Biochemist: The target is an HTH HARE-type domain-containing protein from Halioglobus: MNHPLLTVTDKVMNMIRSMVCLAMRVAHRRGATSDEIADFLSDWAPDSPGVYHTGLIERALEDLMSEGKVFQAGARWYLAGAVR

The starting binder is a nanobody: EVQLQASGGGLVQAGGSLRLSCAASRSISSLFAMGWYRQAPGKQRELVASITSSGIALYPDSVKGRFAISRDNAENTVYLQMNSLKPEDTAVYYCNTQDYDGRDFWGQGTQVTVSS

Predicted structure:
């Protein structure tokens, strides 16, 4: 059973994860809260209103954490290792 | 696979400028982002500029206002204009691409040395 909507949703989530990954690389060792990441991405992509709200950012961060790319300490998220 | 050719590095006096170029072997409009990273001796490689396929440019605070990234899709090339250079900008600079699957591809490094 094919769902074109699920395919579009996967592409959107991949883009959000890629943008969040870039945001974490910009933050580097300072880290960032999910609200700071949402603000950065909303400022950087004003033509995409509502895409970078905190709920989607937190989902992307959790996905990146499950892949070992970031970790959380309190409210702040950090890059888990050197960019390779 | 993407091959990247970086150029434009060198020795410059503090306060000076350099322009780095990075040519890609395939269309850069099919990639998620291109960017520049640097690594000084004893330090981790860090992002200094990235530009997405939609033209969004991203910079850490350490270079914001001094460095500007741009892309030329027709030439498959990304540029980094580095102004007001400081000795702490001394590093090997690497061009990078990211595809939409989150894969990184790296060019050979080019040395930038800023003398005081």
């Amino acid at each position: 059973m094919n769902h074109p909507l699920l395919t579009v949703t996967d592409k959107v989530m991949n883009m959000i994860r890629s943008m969040v990954c870039l945001a974490m690389r910009v933050a580097h060792r300072r880290g960032a809260t999910s609200d700071e990441i949402a603000d950065f991405l909303s400022d950087w992509a004003p033509d995409s209103p509502g895409v970078y709200h905190t709920g989607l950012i937190e989902r992307a961060l959790e996905d990146l954490m499950s892949e070992g790319k970031v970790f959380q300490a309190g409210a702040r998220w950090y890059l888990a290792g050197a960019v390779r | 696979e993407v091959q990247l050719q970086a150029s434009g590095g060198g020795l410059v006096q503090a306060g000076g400028s350099l322009r780095l170029s990075c040519a890609a072997s395939r269309s850069i409009s099919s990639l998620f982002a291109m960017g520049w990273y640097r690594q000084a001796p004893g330090k981790q490689r860090e992002l200094v500029a990235s530009i997405t396929s939609s033209g969004i440019a991203l910079y850490p605070d350490s270079v914001k206002g001094r460095f500007a990234i741009s892309r030329d899709n027709a030439e498959n090339t990304v540029y980094l204009q580095m102004n007001s250079l400081k000795p702490e900008d001394t590093a090997v600079y690497y061009c990078n691409t990211q595809d939409y699957d989150g894969r990184d591809f790296w060019g050979q490094g080019t040395q930038v040395t800023v003398s005081s």

Where do they meet?

Structural biologist: Mainly along the target helix bearing Ser18, Met19, Leu22 and Arg25. Numbering runs sequentially along each chain, without an antibody scheme. Binder Phe32 covers the first three, while binder Tyr37, Leu47 and Asp104 surround Arg25. Binder Ile56 and Leu58 lie against target Trp44, and binder Trp106 against target Val83 and Arg84. All structures and outcomes here are computed predictions, with no binding measured.

Biochemist: Take the best design so far as the baseline. Is binding diminished in the F32L+L58I mutant?

Structural biologist: Yes, it is predicted to be diminished. In CDR1, Leu32 keeps target Ser18 and Met19 but loses Leu22, while Ile58 in CDR2 retains target Leu22 and Trp44. Binder Gln98 gains a hydrogen bond to the target's Ser18 backbone, but framework contacts with target Val83 and the Arg84 backbone disappear. The smaller residue at 32 may cover the helix less well, though this pair alone cannot assign blame.

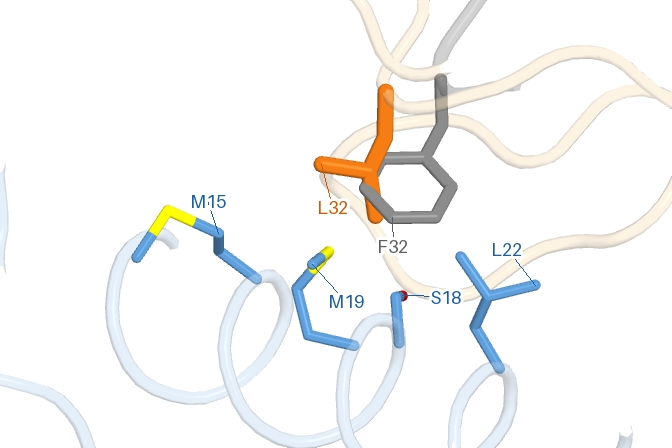
F32L beside target Ser18, Met19 and Leu22, with the old side chain gray, the new one orange and target residues blue. Here and below, any dashes link polar atoms that lie close in one sampled model; the discussion ignores those that don't recur across predictions.

Biochemist: Where does F32H stand relative to the baseline?

Structural biologist: Far behind in predicted binding, with no reliable placement on the target. Histidine is aromatic but smaller and more polar than phenylalanine, and probably a poor partner for the greasy side chains of target Met19 and Leu22.

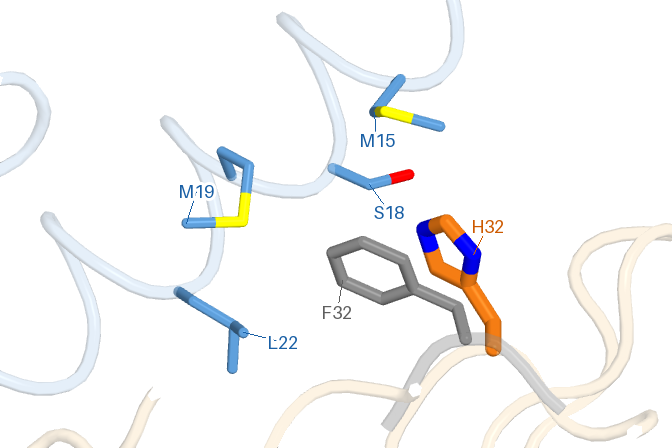
F32H overlaid on the baseline pose, near target Ser18, Met19 and Leu22.

Biochemist: Would D104Y help or hurt the interaction?

Structural biologist: It is predicted to hurt badly, leaving the binding mode uncertain. Asp104 in CDR3 forms a salt bridge with target Arg25. Tyrosine removes the negative charge and adds bulk, and either could matter.

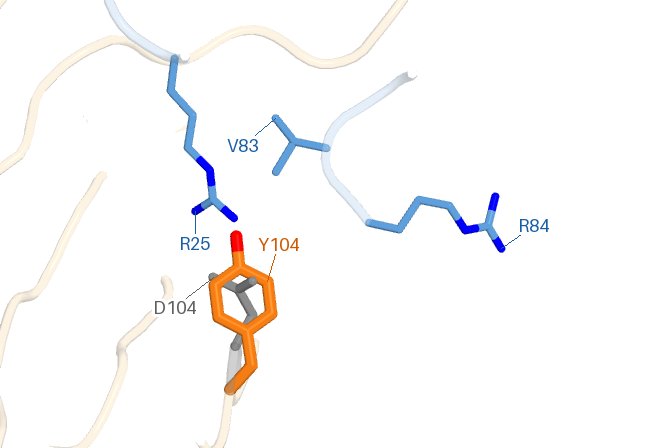
D104Y overlaid on the baseline pose, near target Arg25, Val83 and Arg84.

Biochemist: With S29F, would the binder hold on more firmly?

Structural biologist: No, much less firmly in the prediction, and no convincing complex emerges. Ser29 in CDR1 has no steady contact with the target, so the contacts don't explain this.

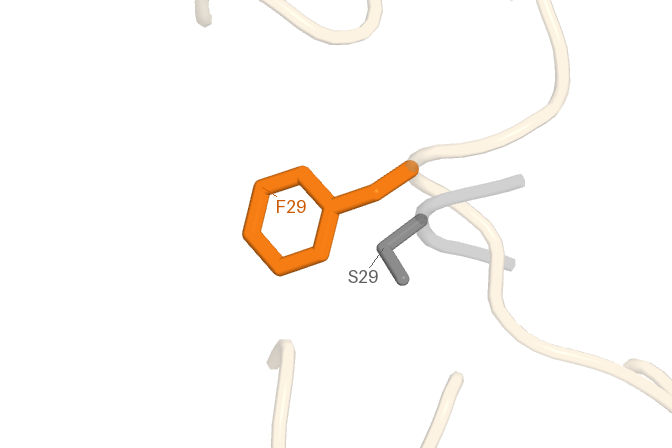
S29F, with no target residue close enough to draw.

Biochemist: What would you expect A33L to do to binding strength?

Structural biologist: I would expect it to weaken binding. Ala33 in CDR1 grazes target Leu22, whereas leucine brushes Ser18 and Met19. Binder Gln44 gains a hydrogen bond to the target's Gly81 backbone, but binder Tyr37 and Trp106 lose target Val83, and Trp106 loses its hydrogen bond to the target's Arg84 backbone. The extra bulk may shift how the nanobody sits.

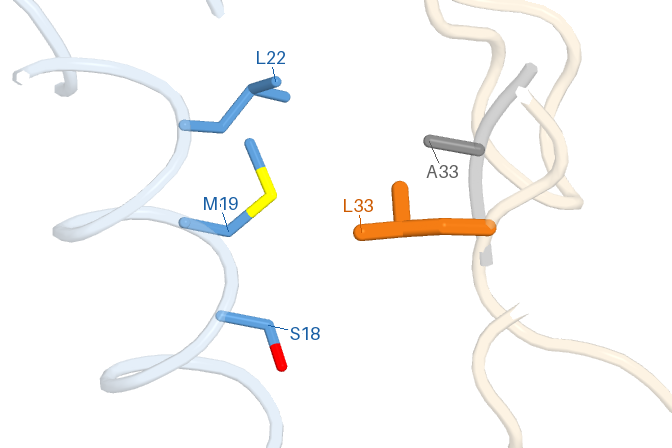
A33L beside target Ser18, Met19 and Leu22.

Biochemist: Does L58M+D104Q diminish binding?

Structural biologist: Yes, sharply, according to the prediction, which finds no dependable arrangement. Flexible methionine replaces the leucine against target Leu22 and Trp44, and neutral glutamine cannot keep the salt bridge to target Arg25. Charge loss would fit D104Y too, but neither mutation is isolated here.

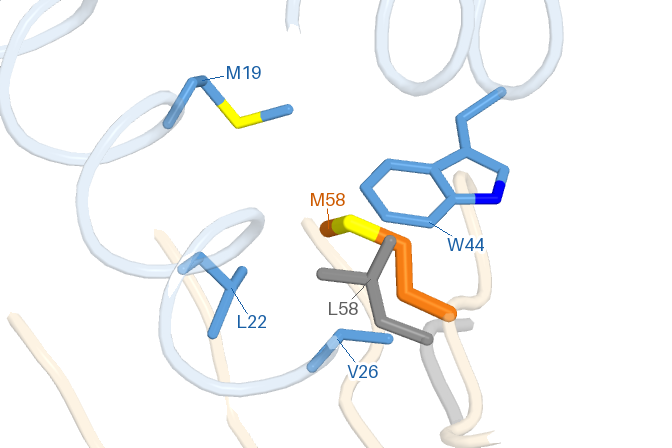
L58M beside target Leu22, Val26 and Trp44.

Biochemist: How does F32M+A33M compare with the baseline?

Structural biologist: Its computed binding falls far behind, and its position is unresolved. The mutant gives up the flat ring over target Ser18, Met19 and Leu22 while lengthening the small residue next door. Either change could spoil the fit.

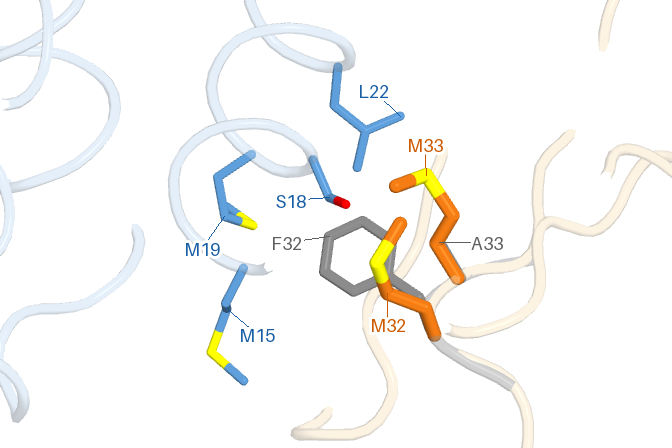
F32M+A33M overlaid on the baseline pose, near target Ser18, Met19 and Leu22.

Biochemist: Would F32Y+S50N help or hurt?

Structural biologist: Hurt, by a large predicted margin, with no trustworthy contacts to inspect. Binder Phe32 rests on target Leu22, which Ser50 in CDR2 just reaches. Adding a hydroxyl and an amide might crowd that nonpolar spot, though their effects are entangled.

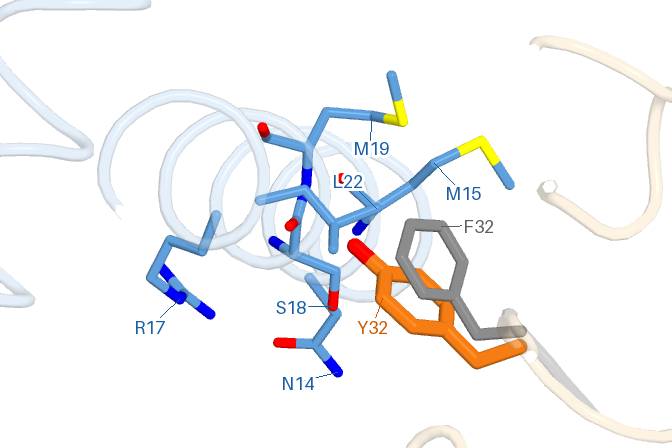
F32Y overlaid on the baseline pose, near target Met15, Ser18, Met19 and Leu22.

Biochemist: Would S50G+L58Y give a firmer hold?

Structural biologist: No, the modelled hold is far weaker and the docking uncertain. Glycine removes a light touch on target Leu22 and may loosen the binder's backbone. Tyrosine may be too large for leucine's place against target Leu22 and Trp44. Either could be responsible.

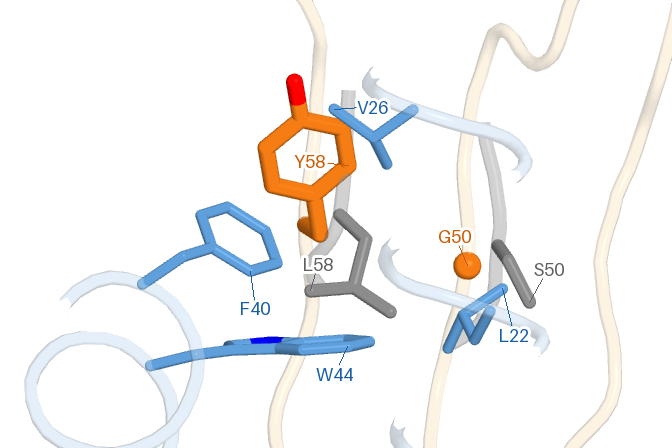
S50G+L58Y beside target Leu22, Val26, Phe40 and Trp44.

Biochemist: What should T52W do to binding, if anything?

Structural biologist: It is expected to weaken it greatly. Thr52 in CDR2 only skims target Leu22, and the mutant has no well-defined bound position. A light contact need not mean there is room for an indole ring.

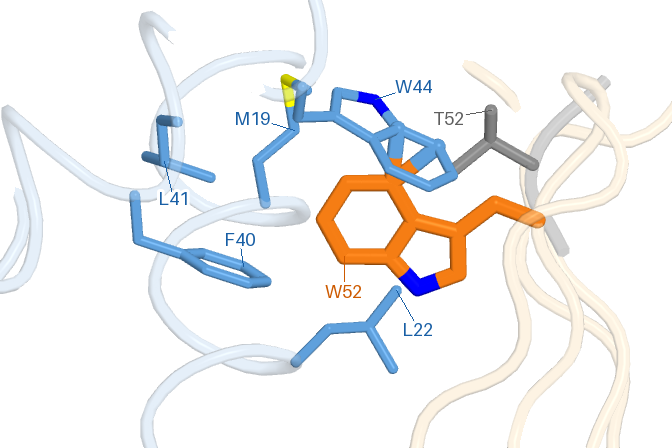
T52W beside target Met19, Leu22 and Trp44.

Biochemist: Is binding diminished with Y100Q?

Structural biologist: Yes, predicted binding drops steeply, and the complex becomes uncertain. Tyr100 in CDR3 makes only glancing contact with target Asn14, Met15 and Ser18, which hardly explains so large a loss. Its ring might help shape the loop.

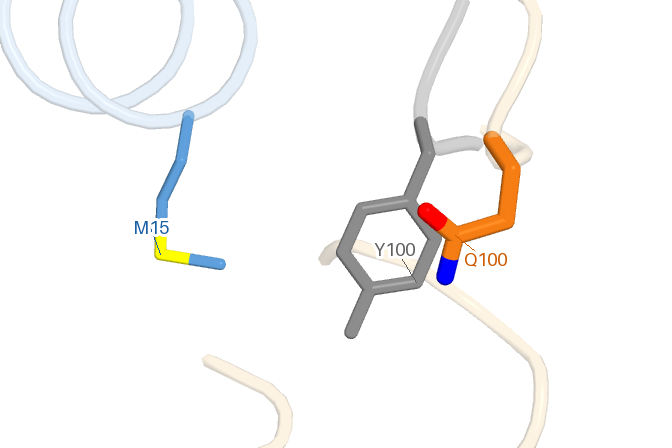
Y100Q overlaid on the baseline pose, near target Met15.

Biochemist: Where does A33F+Y59I stand?

Structural biologist: Far behind the baseline in the prediction, without a credible docking. Binder Ala33 grazes target Leu22, and Tyr59 in CDR2 grazes target Val26. Crowding at 33 would agree with A33L, but losing the ring at 59 may also contribute.

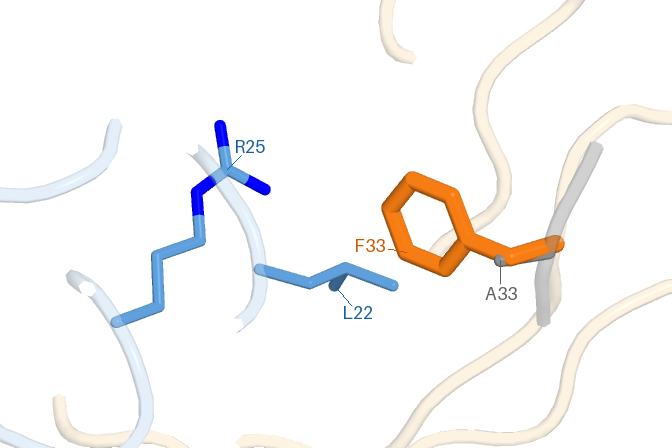
A33F overlaid on the baseline pose, near target Leu22 and Arg25.

Biochemist: Does S50R help or hurt?

Structural biologist: It hurts computed binding severely, and no clear pose remains. A long, positive side chain replaces the small serine beside target Leu22. Crowding is plausible, as is repulsion from nearby target Arg25.

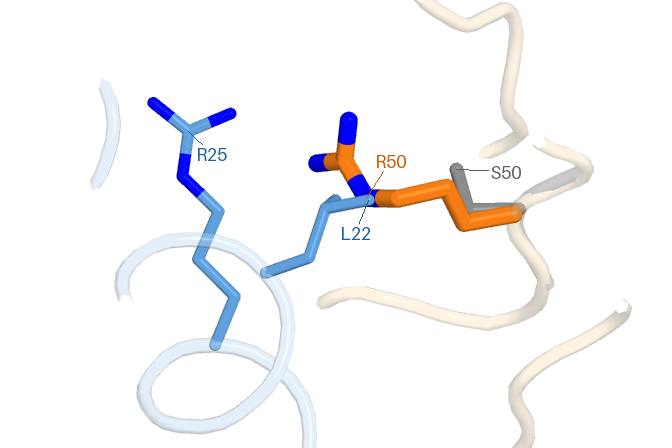
S50R overlaid on the baseline pose, near target Leu22 and Arg25.

Biochemist: With L58I alone, would the binder hold on more firmly?

Structural biologist: Yes, it is predicted to, and this mutant replaces the starting design as the baseline. Isoleucine touches the same target residues, Leu22 and Trp44, so the contacts offer no clear reason. Branching closer to the backbone may improve the fit at the same size. This also points to F32L as the liability in F32L+L58I.

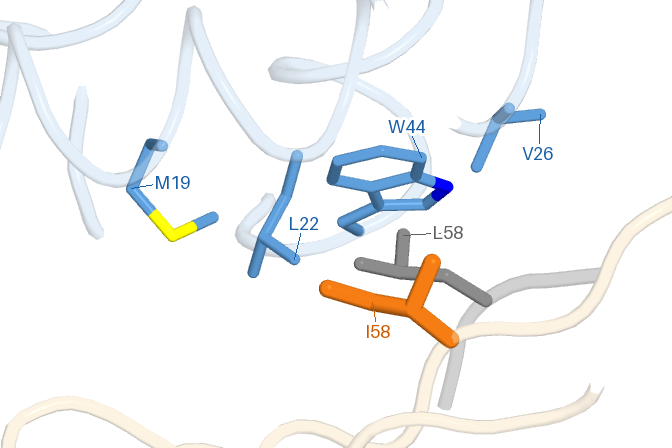
L58I beside target Met19, Leu22, Val26 and Trp44.

Biochemist: What would you expect from adding F32W?

Structural biologist: Much weaker predicted binding, with the nanobody's placement in doubt. Tryptophan remains aromatic, but its double ring is probably too large for the place phenylalanine occupies over target Ser18, Met19 and Leu22.

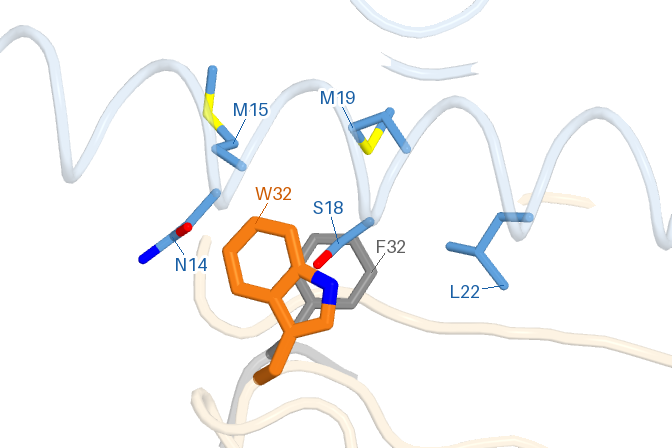
F32W overlaid on the baseline pose, near target Ser18, Met19 and Leu22.

Biochemist: Is binding diminished when only F32Y is added to the baseline?

Structural biologist: Yes, heavily in the prediction, again without a settled pose. Tyrosine is therefore costly even without S50N. It adds just a hydroxyl to the ring lying on target Ser18, Met19 and Leu22, suggesting that this patch tolerates little extra length or polarity.

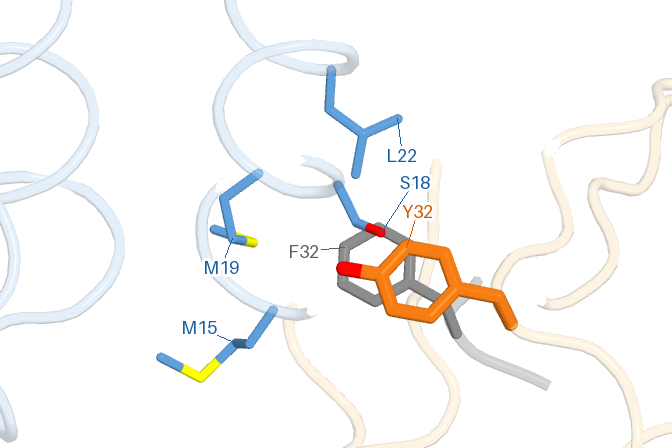
F32Y beside target Met15, Ser18, Met19 and Leu22.

Biochemist: Where does G102R stand relative to the baseline?

Structural biologist: Ahead in predicted binding, so it is carried forward with L58I. Gly102 in CDR3 offers only a backbone hydrogen bond to target Lys69. Arginine lies along target Arg17, Ser18 and Cys21, hydrogen-bonds to Ser18 and to Asn14's side chain and backbone, and forms a salt bridge with target Glu67. The backbone of binder Tyr100 also gains a hydrogen bond to target Asn14. These additions apparently outweigh having the positive charge of target Arg17 nearby.

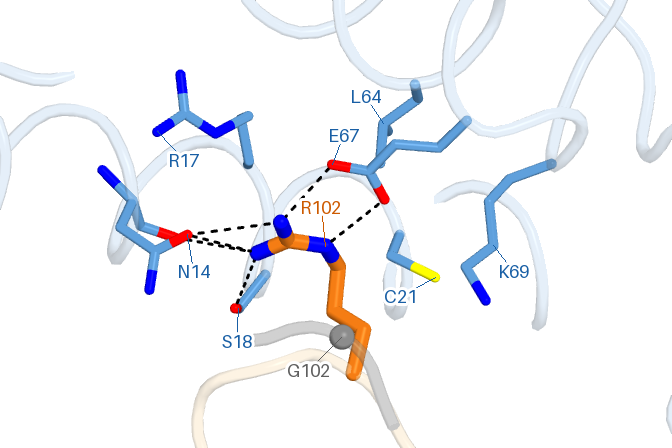
G102R among target Asn14, Arg17, Ser18, Cys21, Glu67 and Lys69.

Biochemist: Would A57T+Q98L help or hurt?

Structural biologist: The pair is predicted to help, and both mutations join the baseline. Gln98 in CDR3 lightly touches target Ser18, Cys21, Leu22 and Arg25, whereas leucine settles against Leu22. Position 57 in CDR2 has no steady target contact before or after. The backbone of binder Arg45 gains a hydrogen bond to target His28, while binder Leu47 loses target Val26 and binder Arg102 loses its bond to the target's Asn14 backbone. Better nonpolar packing at 98 is plausible, but no mutant separates it from A57T.

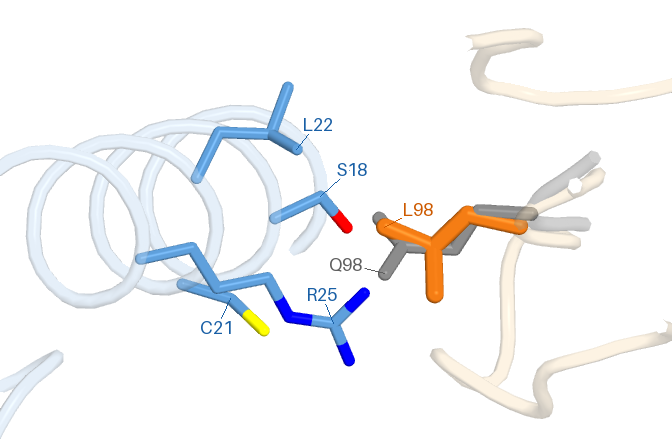
Q98L beside target Ser18, Cys21, Leu22 and Arg25.

Biochemist: Which design is best overall?

Structural biologist: A57T+L58I+Q98L+G102R, which has a confidently modelled interface and is predicted to bind far better than the start. Its sequence is: EVQLQASGGGLVQAGGSLRLSCAASRSISSLFAMGWYRQAPGKQRELVASITSSGITIYPDSVKGRFAISRDNAENTVYLQMNSLKPEDTAVYYCNTLDYDRRDFWGQGTQVTVSS

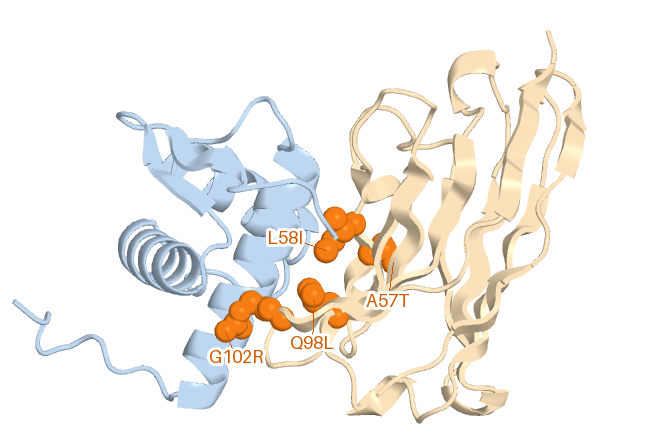
The final complex, with the target pale blue, the binder pale orange and the A57T+L58I+Q98L+G102R side chains as orange spheres.

Biochemist: So what does this target want from a binder?

Structural biologist: The predictions favor closely fitted nonpolar side chains over target Met19, Leu22 and Trp44. On the binder, that means phenylalanine at 32 and isoleucine at 58, alongside Ile56, with Leu98 favored in combination with Thr57. Around that patch they favor complementary charges: binder Asp104 for target Arg25, and binder Arg102 for target Glu67. Framework residues Tyr37, Leu47 and Trp106 complete the modelled interface around target Arg25, Val83 and Arg84, although no mutant probes them or Ile56.

They disfavor smaller, larger or more polar replacements for binder Phe32, bulky residues at 33, 50 and 52, and giving up the acid at 104. They also favor keeping binder Ser29 and Tyr100, since a residue with little target contact can still be costly to change.